Side-chain swaps in an antibody Fv against a D-Ala-D-Ala carboxypeptidase family metallohydrolase

Target, a D-Ala-D-Ala carboxypeptidase family metallohydrolase from Pseudomonadota: MSERISPHFRRGEFACSCGCGFDTVDHGTLEILEATREHFGVPVTVTSGCRCPEYNARIGGAAHSQHKVSRAADIQVKGVDPDEVHDWIDANFPFVSLGRYDTFTHVDTRSDGPARWDG

Starting Fv, with heavy and light chains each numbered sequentially: VH: QVQLVQSGAEVRKPGASVTVSCKTSGYIFTNDFMVWVRQAPGQGLEWMGVIKYGSGRTYFAQKFKGRVTLTRDTSTSTVFMELSSLRSDDTAIYYCARMIRYRGGSGSGRIIDFWGQGTLVTVSS VL: DIVMTQSPLSLPVTPGEAASISCRSSQSLRISLGLSALDWYLQKPGQSPQLLIYLGSNRFTGVPHRFSGSGSGTEFTLKISRVEAEDVGVYYCMQNFRLLTFGQGTKVEIK

Co-folded model of the target and the binder:
């Protein structure tokens, strides 16, 4: 099992899906995910964490994706509509960036934010 | 140099509303925030809310939701705070302040770099 | 909500001596290695607040070097190495990780 890096998350949950071993996460991003987990009281799944440059390009990710620099996470909260997750994070973290998607919520701590967009 | 100039002191009766304006002499960028903070006599600083200047998106302390409205007029570089259903314990000095992304030293963060002079609002019967 | 707790709330000091103010947050404010979303402000008598320290430990432009901030996560300290008469006022810590919250303030007085 990978190293536990916070009360509810392990390092391996952020690993690039290609298996290259890129598995870091920005502390600010991690703290937002912990706050989300505590608020909803149910499991949070990291559906995408790190993306190495090759994998990001292969799946059509943006060239300047924050997933490439360990600042982003795409998440789902068990049994909770992605819109509800997005709206709660927005209301509590005005200074971080959020992307609204149909099946998940994108959160990142980019240095030139905060940004808001619909996917 | 940026200056934030607030409107003058106000006196109101309980149940009324008040609007305090805050005009900047300098440019406010679209990703900057304007923060409202109050200070009751002899008390500490209490955050009320913030408005993202470019979008107009607002965020409030839970205590003030439903009573505070924040707006801005980008053509005059002015922000406004309206507090409704006033009570005597709303007597305070109200400050506007600019919050910017500041990059210095080892990283980037959000700071409040300039504060208005404060506006005394007195609520009395 | 994140609660910010300062101690002491009142701090009488003799000019030339050091002063130390503590701030504790109910949640971690860490945003990266060595950086926290924690600022220190000074409100001198009759004035608007002014920024002293940001990101836990960085001095803002023009702030004398006798002021230093330290700490990380949930525990933070502001130190004044040699207090001067102009340093009197109320010191506030503030977090901006999750909305904004000020501490109660620490009143520093000469005596």
């Amino acid at each position: 099992m990978s190293e536990r890096i916070s009360p509810h998350f392990r390092r391996g949950e952020f690993a690039c899906s290609c298996g290259c071993g890129f598995d870091t996460v920005d502390h600010g991003t991690l703290e937002i995910l912990e706050a989300t987990r505590e608020h909803f009281g149910v499991p949070v799944t990291v559906t995408s964490g790190c993306r190495c440059p090759e994998y990001n390009a292969r799946i059509g990710g943006a060239a300047h994706s924050q997933h490439k620099v360990s600042r982003a996470a795409d998440i789902q909260v068990k049994g909770v509509d992605p819109d509800e997750v997005h709206d709660w994070i927005d209301a509590n973290f005005p200074f971080v960036s959020l992307g609204r998607y149909d099946t998940f919520t994108h959160v990142d701590t980019r240095s030139d934010g905060p940004a808001r967009w619909d996917g | 140099q940026v200056q934030l100039v607030q409107s003058g002191a106000e006196v109101r009766k309980p149940g009324a509303s008040v609007t305090v304006s805050c005009k900047t002499s300098g440019y406010i960028f679209t990703n900057d925030f304007m923060v409202w903070v109050r200070q009751a006599p002899g008390q500490g600083l209490e955050w009320m809310g913030v408005i993202k200047y470019g979008s107009g998106r607002t965020y409030f302390a839970q205590k003030f939701k439903g009573r505070v409205t924040l707006t801005r007029d980008t053509s005059t570089s002015t922000v406004f705070m309206e507090l409704s259903s006033l009570r005597s314990d709303d007597t305070a000095i109200y400050y506007c302040a600019r919050m910017i992304r500041y990059r210095g030293g080892s990283g980037s963060g959000r700071i409040i770099d300039f504060w208005g002079q404060g506006t005394l609002v007195t609520v009395s019967s | 909500d994140i609660v910010m707790t300062q101690s002491p709330l009142s701090l009488p000091v003799t000019p030339g001596e050091a002063a130390s103010i503590s701030c504790r947050s109910s949640q971690s404010l860490r945003i990266s290695l060595g950086l926290s979303a924690l600022d220190w402000y000074l409100q001198k008598p009759g004035q608007s607040p002014q920024l002293l320290i940001y990101l836990g430990s960085n001095r803002f432009t023009g702030v004398p070097h006798r002021f230093s901030g330290s700490g990380s996560g949930t525990e933070f300290t502001l130190k004044i190495s040699r207090v001067e008469a102009e340093d009197v006022g109320v010191y506030y810590c503030m977090q901006n990780f999750r909305l904004l919250t000020f501490g109660q303030g620490t009143k520093v007085e000469i005596k």

All structures and binding outcomes here came from computed predictions, and none was measured.

1. Heavy Y59M with light N96L and R98S gave a far poorer predicted binder than the starting design, which remained the reference. Heavy Tyr59 in CDR-H2 had hydrogen-bonded to target Asp90 and lain against Ala91 and Pro94. In CDR-L3, light Arg98 had hydrogen-bonded to target Asn92 and rested on Trp88 and Phe93, while light Asn96 grazed target Phe95. The variant could not be placed reliably, and no single swap could be blamed.

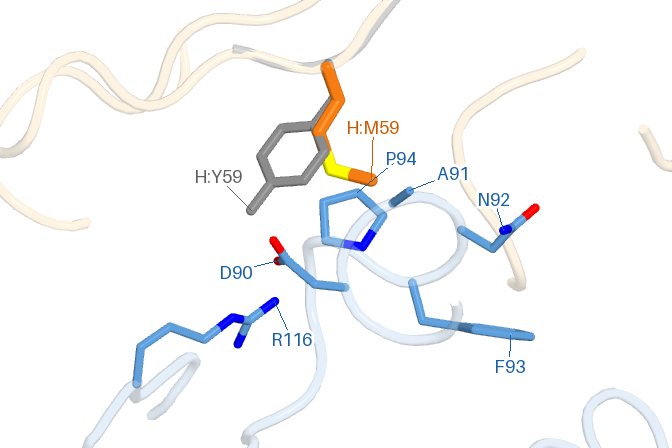
Heavy Y59M overlaid on the reference pose, with the old side chain gray, the new one orange, and target residues including Asp90, Ala91 and Pro94 blue. The close-ups each come from a single predicted structure, whose polar contacts are dashed; the text follows the consensus of the predictions, so the two can differ.

2. With heavy R101A, predicted affinity increased. This CDR-H3 arginine had pressed against target Ser111 and hydrogen-bonded to its backbone, whereas alanine hardly reached it. Since a lost bond accompanied a gain, the arginine's bulk or charge may have cost more than its contacts returned. This variant became the reference.

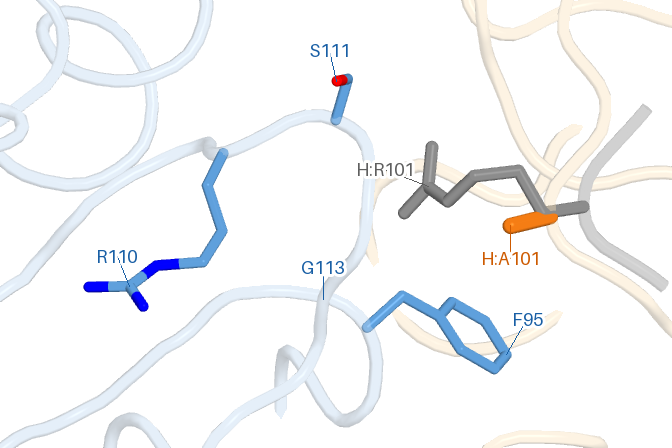
Heavy R101A with target Phe95, Arg110, Ser111 and Gly113.

3. Heavy R57K plus light S32V and F97V ranked far lower and was dropped. Light Phe97 had nestled against target Gly28, Glu31, Ile32 and Phe93, a patch that valine is probably too small to cover. Heavy Arg57 had sat near the like charge of target Arg116, and light Ser32 had skimmed target Asp26, His27 and Arg71. No dependable pose emerged, and the swaps' effects could not be separated.

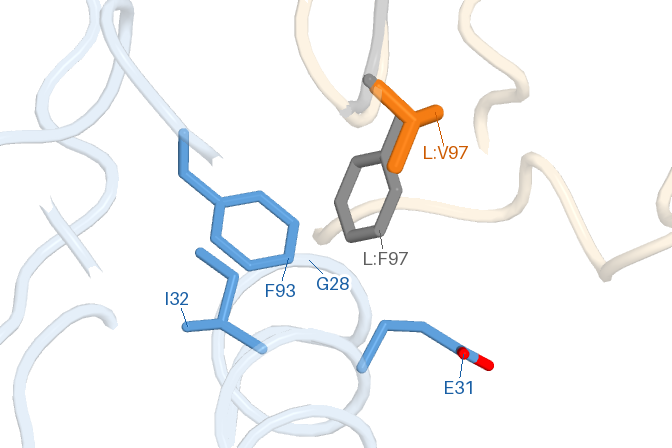
Light F97V overlaid on the reference pose beside target Gly28, Glu31, Ile32 and Phe93.

4. Combining heavy Y59N with light I31H and R98L was predicted to weaken binding greatly, so the reference stood. Light Ile31 had leaned on target Gly28. As in variant 1, heavy Tyr59 and light Arg98 were both replaced and the binding mode became uncertain, suggesting that one or both helped anchor the Fv.

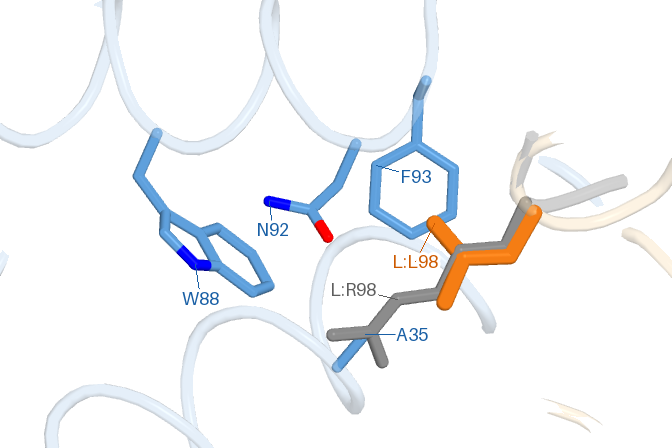
Light R98L overlaid on the reference pose near target Trp88, Asn92 and Phe93.

5. Light N96H alone decreased predicted affinity sharply and was not kept. The asparagine had only brushed target Phe95, yet the variant had no trustworthy pose. That faint contact did not explain so large a loss.

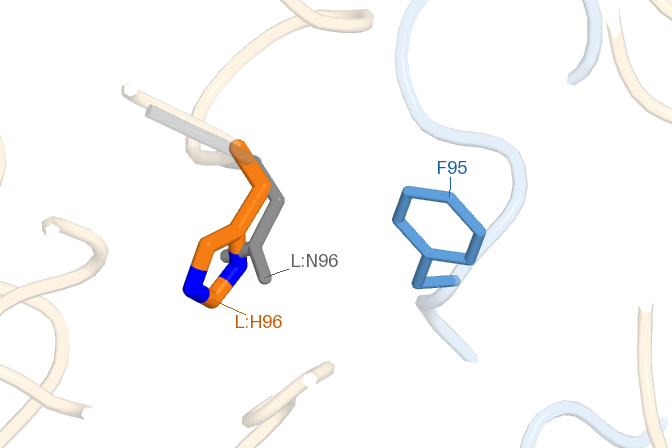
Light N96H overlaid on the reference pose next to target Phe95.

6. After heavy R103Q, predicted affinity was essentially unchanged, and the reference was retained. The CDR-H3 arginine had just reached target Ser111, and glutamine made no lasting contact. This peripheral charge appeared to contribute little.

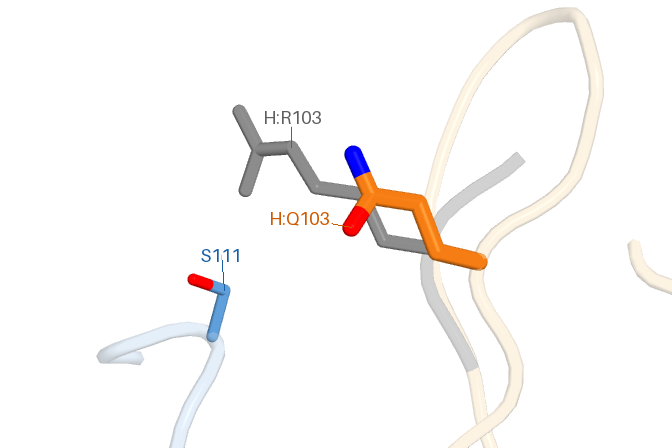
Heavy R103Q with target Ser111.

7. The heavy N31Y variant was predicted to bind more weakly and was set aside. In CDR-H1, asparagine had lightly touched target Asp112, Gly113 and Pro114. Tyrosine found no stable partner, and light Leu99 lost its packing against target Asn92. A small polar residue may fit beside this target loop more easily than a large ring.

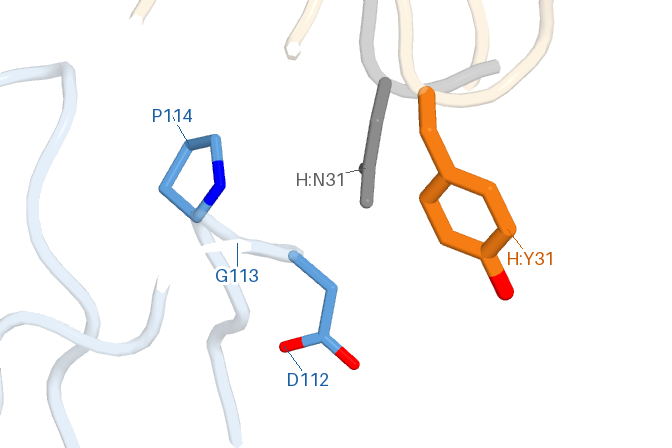
Heavy N31Y with target Asp112, Gly113 and Pro114.

8. Heavy R57Y ranked far below the reference and was discarded. It removed a positive charge near target Arg116, which might have relieved repulsion, but the Fv could no longer be placed with confidence. Heavy Arg57 had formed a salt bridge with target Asp90 in the starting design, so access to that carboxylate may have mattered, although the current reference did not show the bridge.

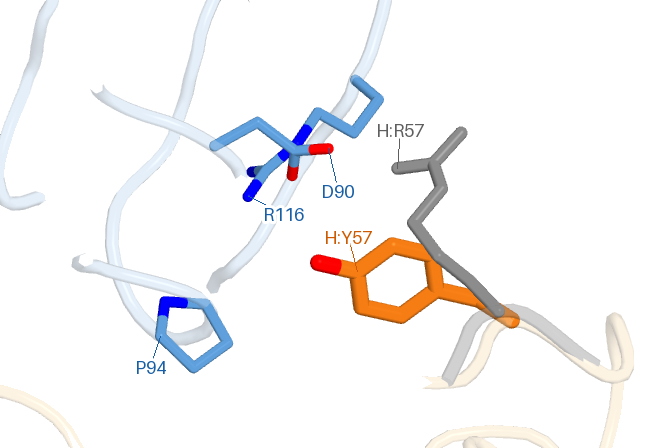
Heavy R57Y overlaid on the reference pose near target Asp90, Pro94 and Arg116.

9. Heavy K52N with light I31V and R98I made a much poorer predicted binder, leaving the reference in place. Heavy Lys52 had hydrogen-bonded to the backbone of target Pro114, which the shorter asparagine scarcely reached. Light Ile98 still met target Asn92 and Phe93 but lacked arginine's hydrogen bond and its contact with target Trp88. Heavy Tyr59 also lost packing against target Asp90. Together these losses seemed to outweigh a backbone hydrogen bond between light Val31 and target Gly28, and new packing of heavy Asn31 against target Pro114.

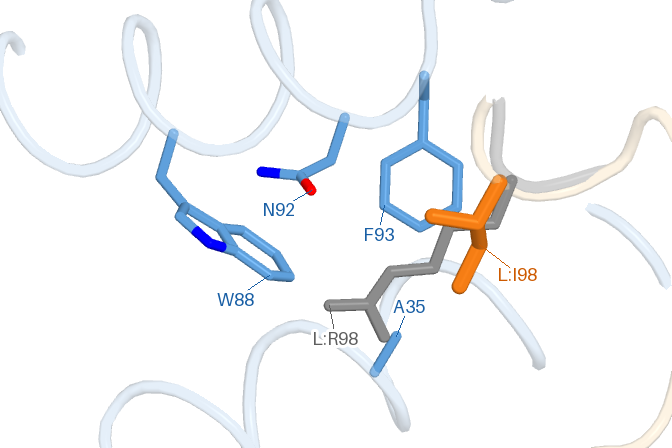
Light R98I with target Ala35, Trp88, Asn92 and Phe93.

10. Light S28N ranked about level with the reference and was not adopted. The CDR-L1 serine had grazed target Glu31, while asparagine lay against it and formed a hydrogen bond. The bond may simply have replaced equally good bonds to water.

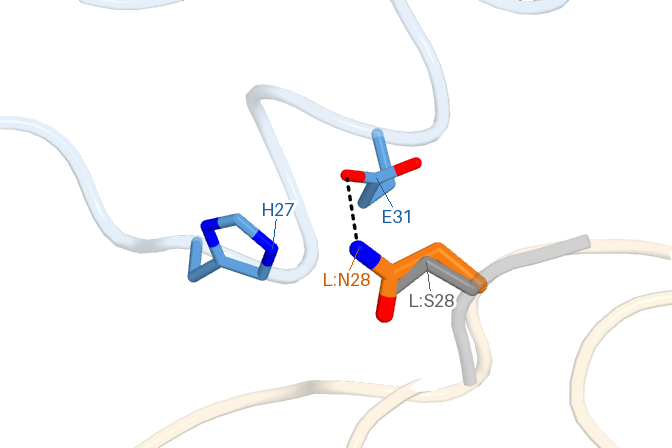
Light S28N with target His27 and Glu31.

11. The variant carrying heavy I100T and light R30F and I31Y was predicted to bind more tightly, and became the reference. Where light Ile31 had rested on target Gly28, tyrosine reached target Thr109 and hydrogen-bonded to the backbone of target Arg110. Light Phe30 preserved the contact with target His27, and heavy position 100 had no consistent target contact before or after.

Elsewhere, hydrogen bonds appeared from heavy Asn31 to the target Pro114 backbone and from light Ser32 to target Arg71. Heavy Arg110 gained packing against target Pro114, while light Arg98 lost packing against target Asn92. Tyrosine's ring and hydroxyl offered a plausible explanation, but the gain belonged to the three swaps together.

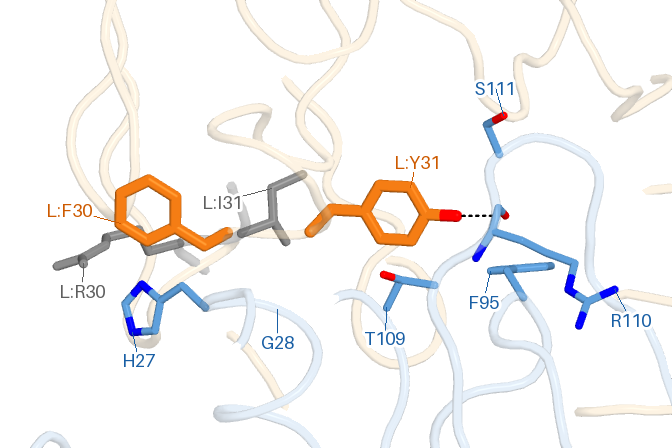
Light I31Y and R30F with target residues including His27, Gly28, Thr109 and Arg110.

12. The reversion heavy A101R decreased predicted affinity steeply, so alanine stayed. Alanine had made no regular contact, whereas arginine lay against the positively charged target Arg116 and the Fv took a different pose. As in variant 2, a long cationic side chain seemed hard to accommodate here.

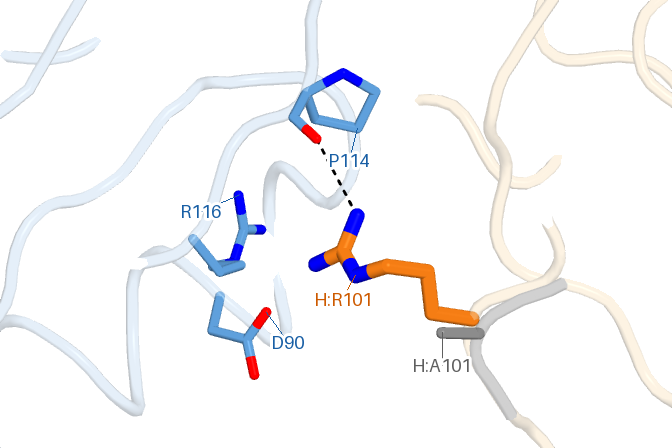
Heavy A101R near target Asp90, Pro114 and Arg116, with the reference overlaid on the variant's pose.

13. Light N96H, tried on the current reference, left predicted affinity about the same and was not carried forward. Asparagine and histidine both sat against target Phe95. Light Ser32 gained a hydrogen bond to the target Thr109 backbone, light Arg98 traded its bond to target Asn92 for packing, and heavy Arg110 lost packing against target Phe95. The contrast with variant 5 suggested that tolerance for histidine depended on the surrounding sequence.

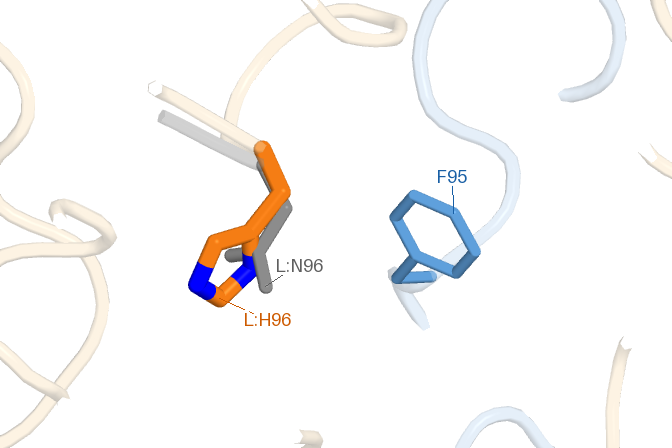
Light N96H with target Phe95.

14. Heavy K52N, S55D and A101R together were predicted to weaken binding severely, and none was retained. Heavy Asn52 lost lysine's bond to target Pro114, heavy position 55 remained without a steady partner, and heavy Arg101 only brushed target Asn92. The pose shifted, removing the contacts of heavy Asn31 and Arg110 with target Pro114 and the packing of light Tyr31 against target Thr109. Variant 12 suggested that A101R could suffice for such a loss, leaving the other swaps' share unknown.

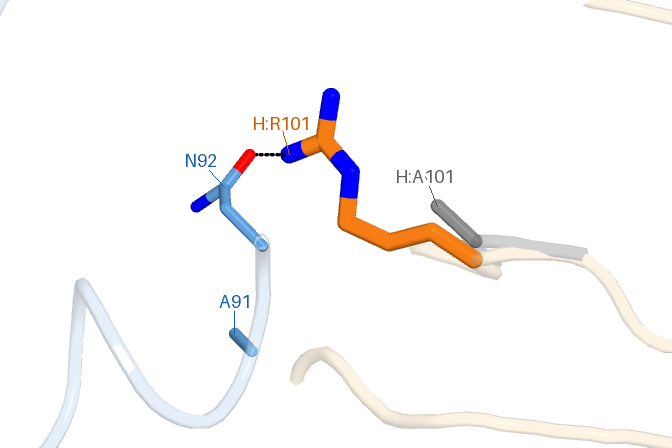
Heavy A101R near target Ala91 and Asn92, with the reference overlaid on the variant's pose.

15. Light Y31G ranked lower, and the reference held. Glycine made a backbone hydrogen bond with target Gly28, and light Arg98 regained packing against target Asn92, but tyrosine's contacts with target Thr109 and Arg110 were gone. This single swap supported a contribution from the tyrosine side chain, without showing how much of variant 11's gain it supplied.

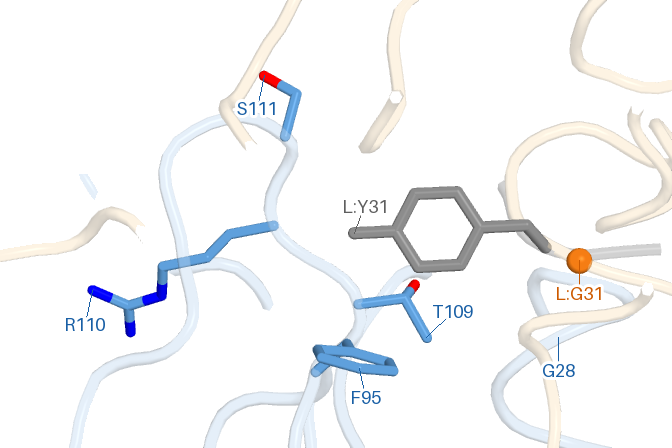
Light Y31G with target residues including Gly28, Thr109 and Arg110.

The best design overall was variant 11, which ranked far higher than the start and had a confidently predicted interface. It carried heavy I100T and R101A with light R30F and I31Y.

Final sequence: VH: QVQLVQSGAEVRKPGASVTVSCKTSGYIFTNDFMVWVRQAPGQGLEWMGVIKYGSGRTYFAQKFKGRVTLTRDTSTSTVFMELSSLRSDDTAIYYCARMTAYRGGSGSGRIIDFWGQGTLVTVSS VL: DIVMTQSPLSLPVTPGEAASISCRSSQSLFYSLGLSALDWYLQKPGQSPQLLIYLGSNRFTGVPHRFSGSGSGTEFTLKISRVEAEDVGVYYCMQNFRLLTFGQGTKVEIK

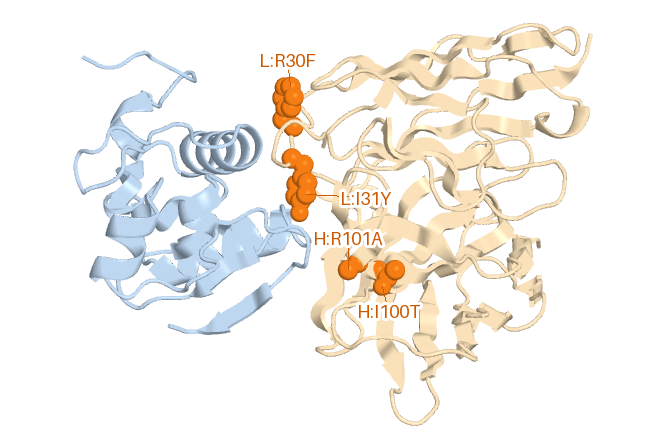
The whole final complex, with the target pale blue, the Fv pale orange and the side chains that differ from the start as orange spheres.

The predictions favored a binder that covered target Phe93, Pro94 and Phe95 with aromatic and aliphatic side chains, supplied by heavy Phe33, Tyr59 and Met99 and light Phe97, Leu99 and Leu100. Around that core, heavy Arg57 and Tyr59 gave target Asp90 a salt bridge and a hydrogen bond, and light Arg98 and the Leu99 backbone bonded to target Asn92. Heavy Asn31, Lys52 and Arg110 offered hydrogen-bond donors to the target backbone at Gly113 and Pro114. Most of these roles rested on modelled contacts or combined swaps.

Single swaps favored alanine over arginine at heavy 101, arginine over tyrosine at heavy 57, and a small polar residue over a ring at heavy 31. At light 31 they favored a tyrosine able to reach target Thr109 and Arg110. Polar swaps at heavy 103 and light 28 made little difference, and histidine at light 96 was tolerated in only one background. The predictions argued against restoring heavy Arg101, and against combinations that trimmed heavy Lys52 or Tyr59, or light Phe97 or Arg98.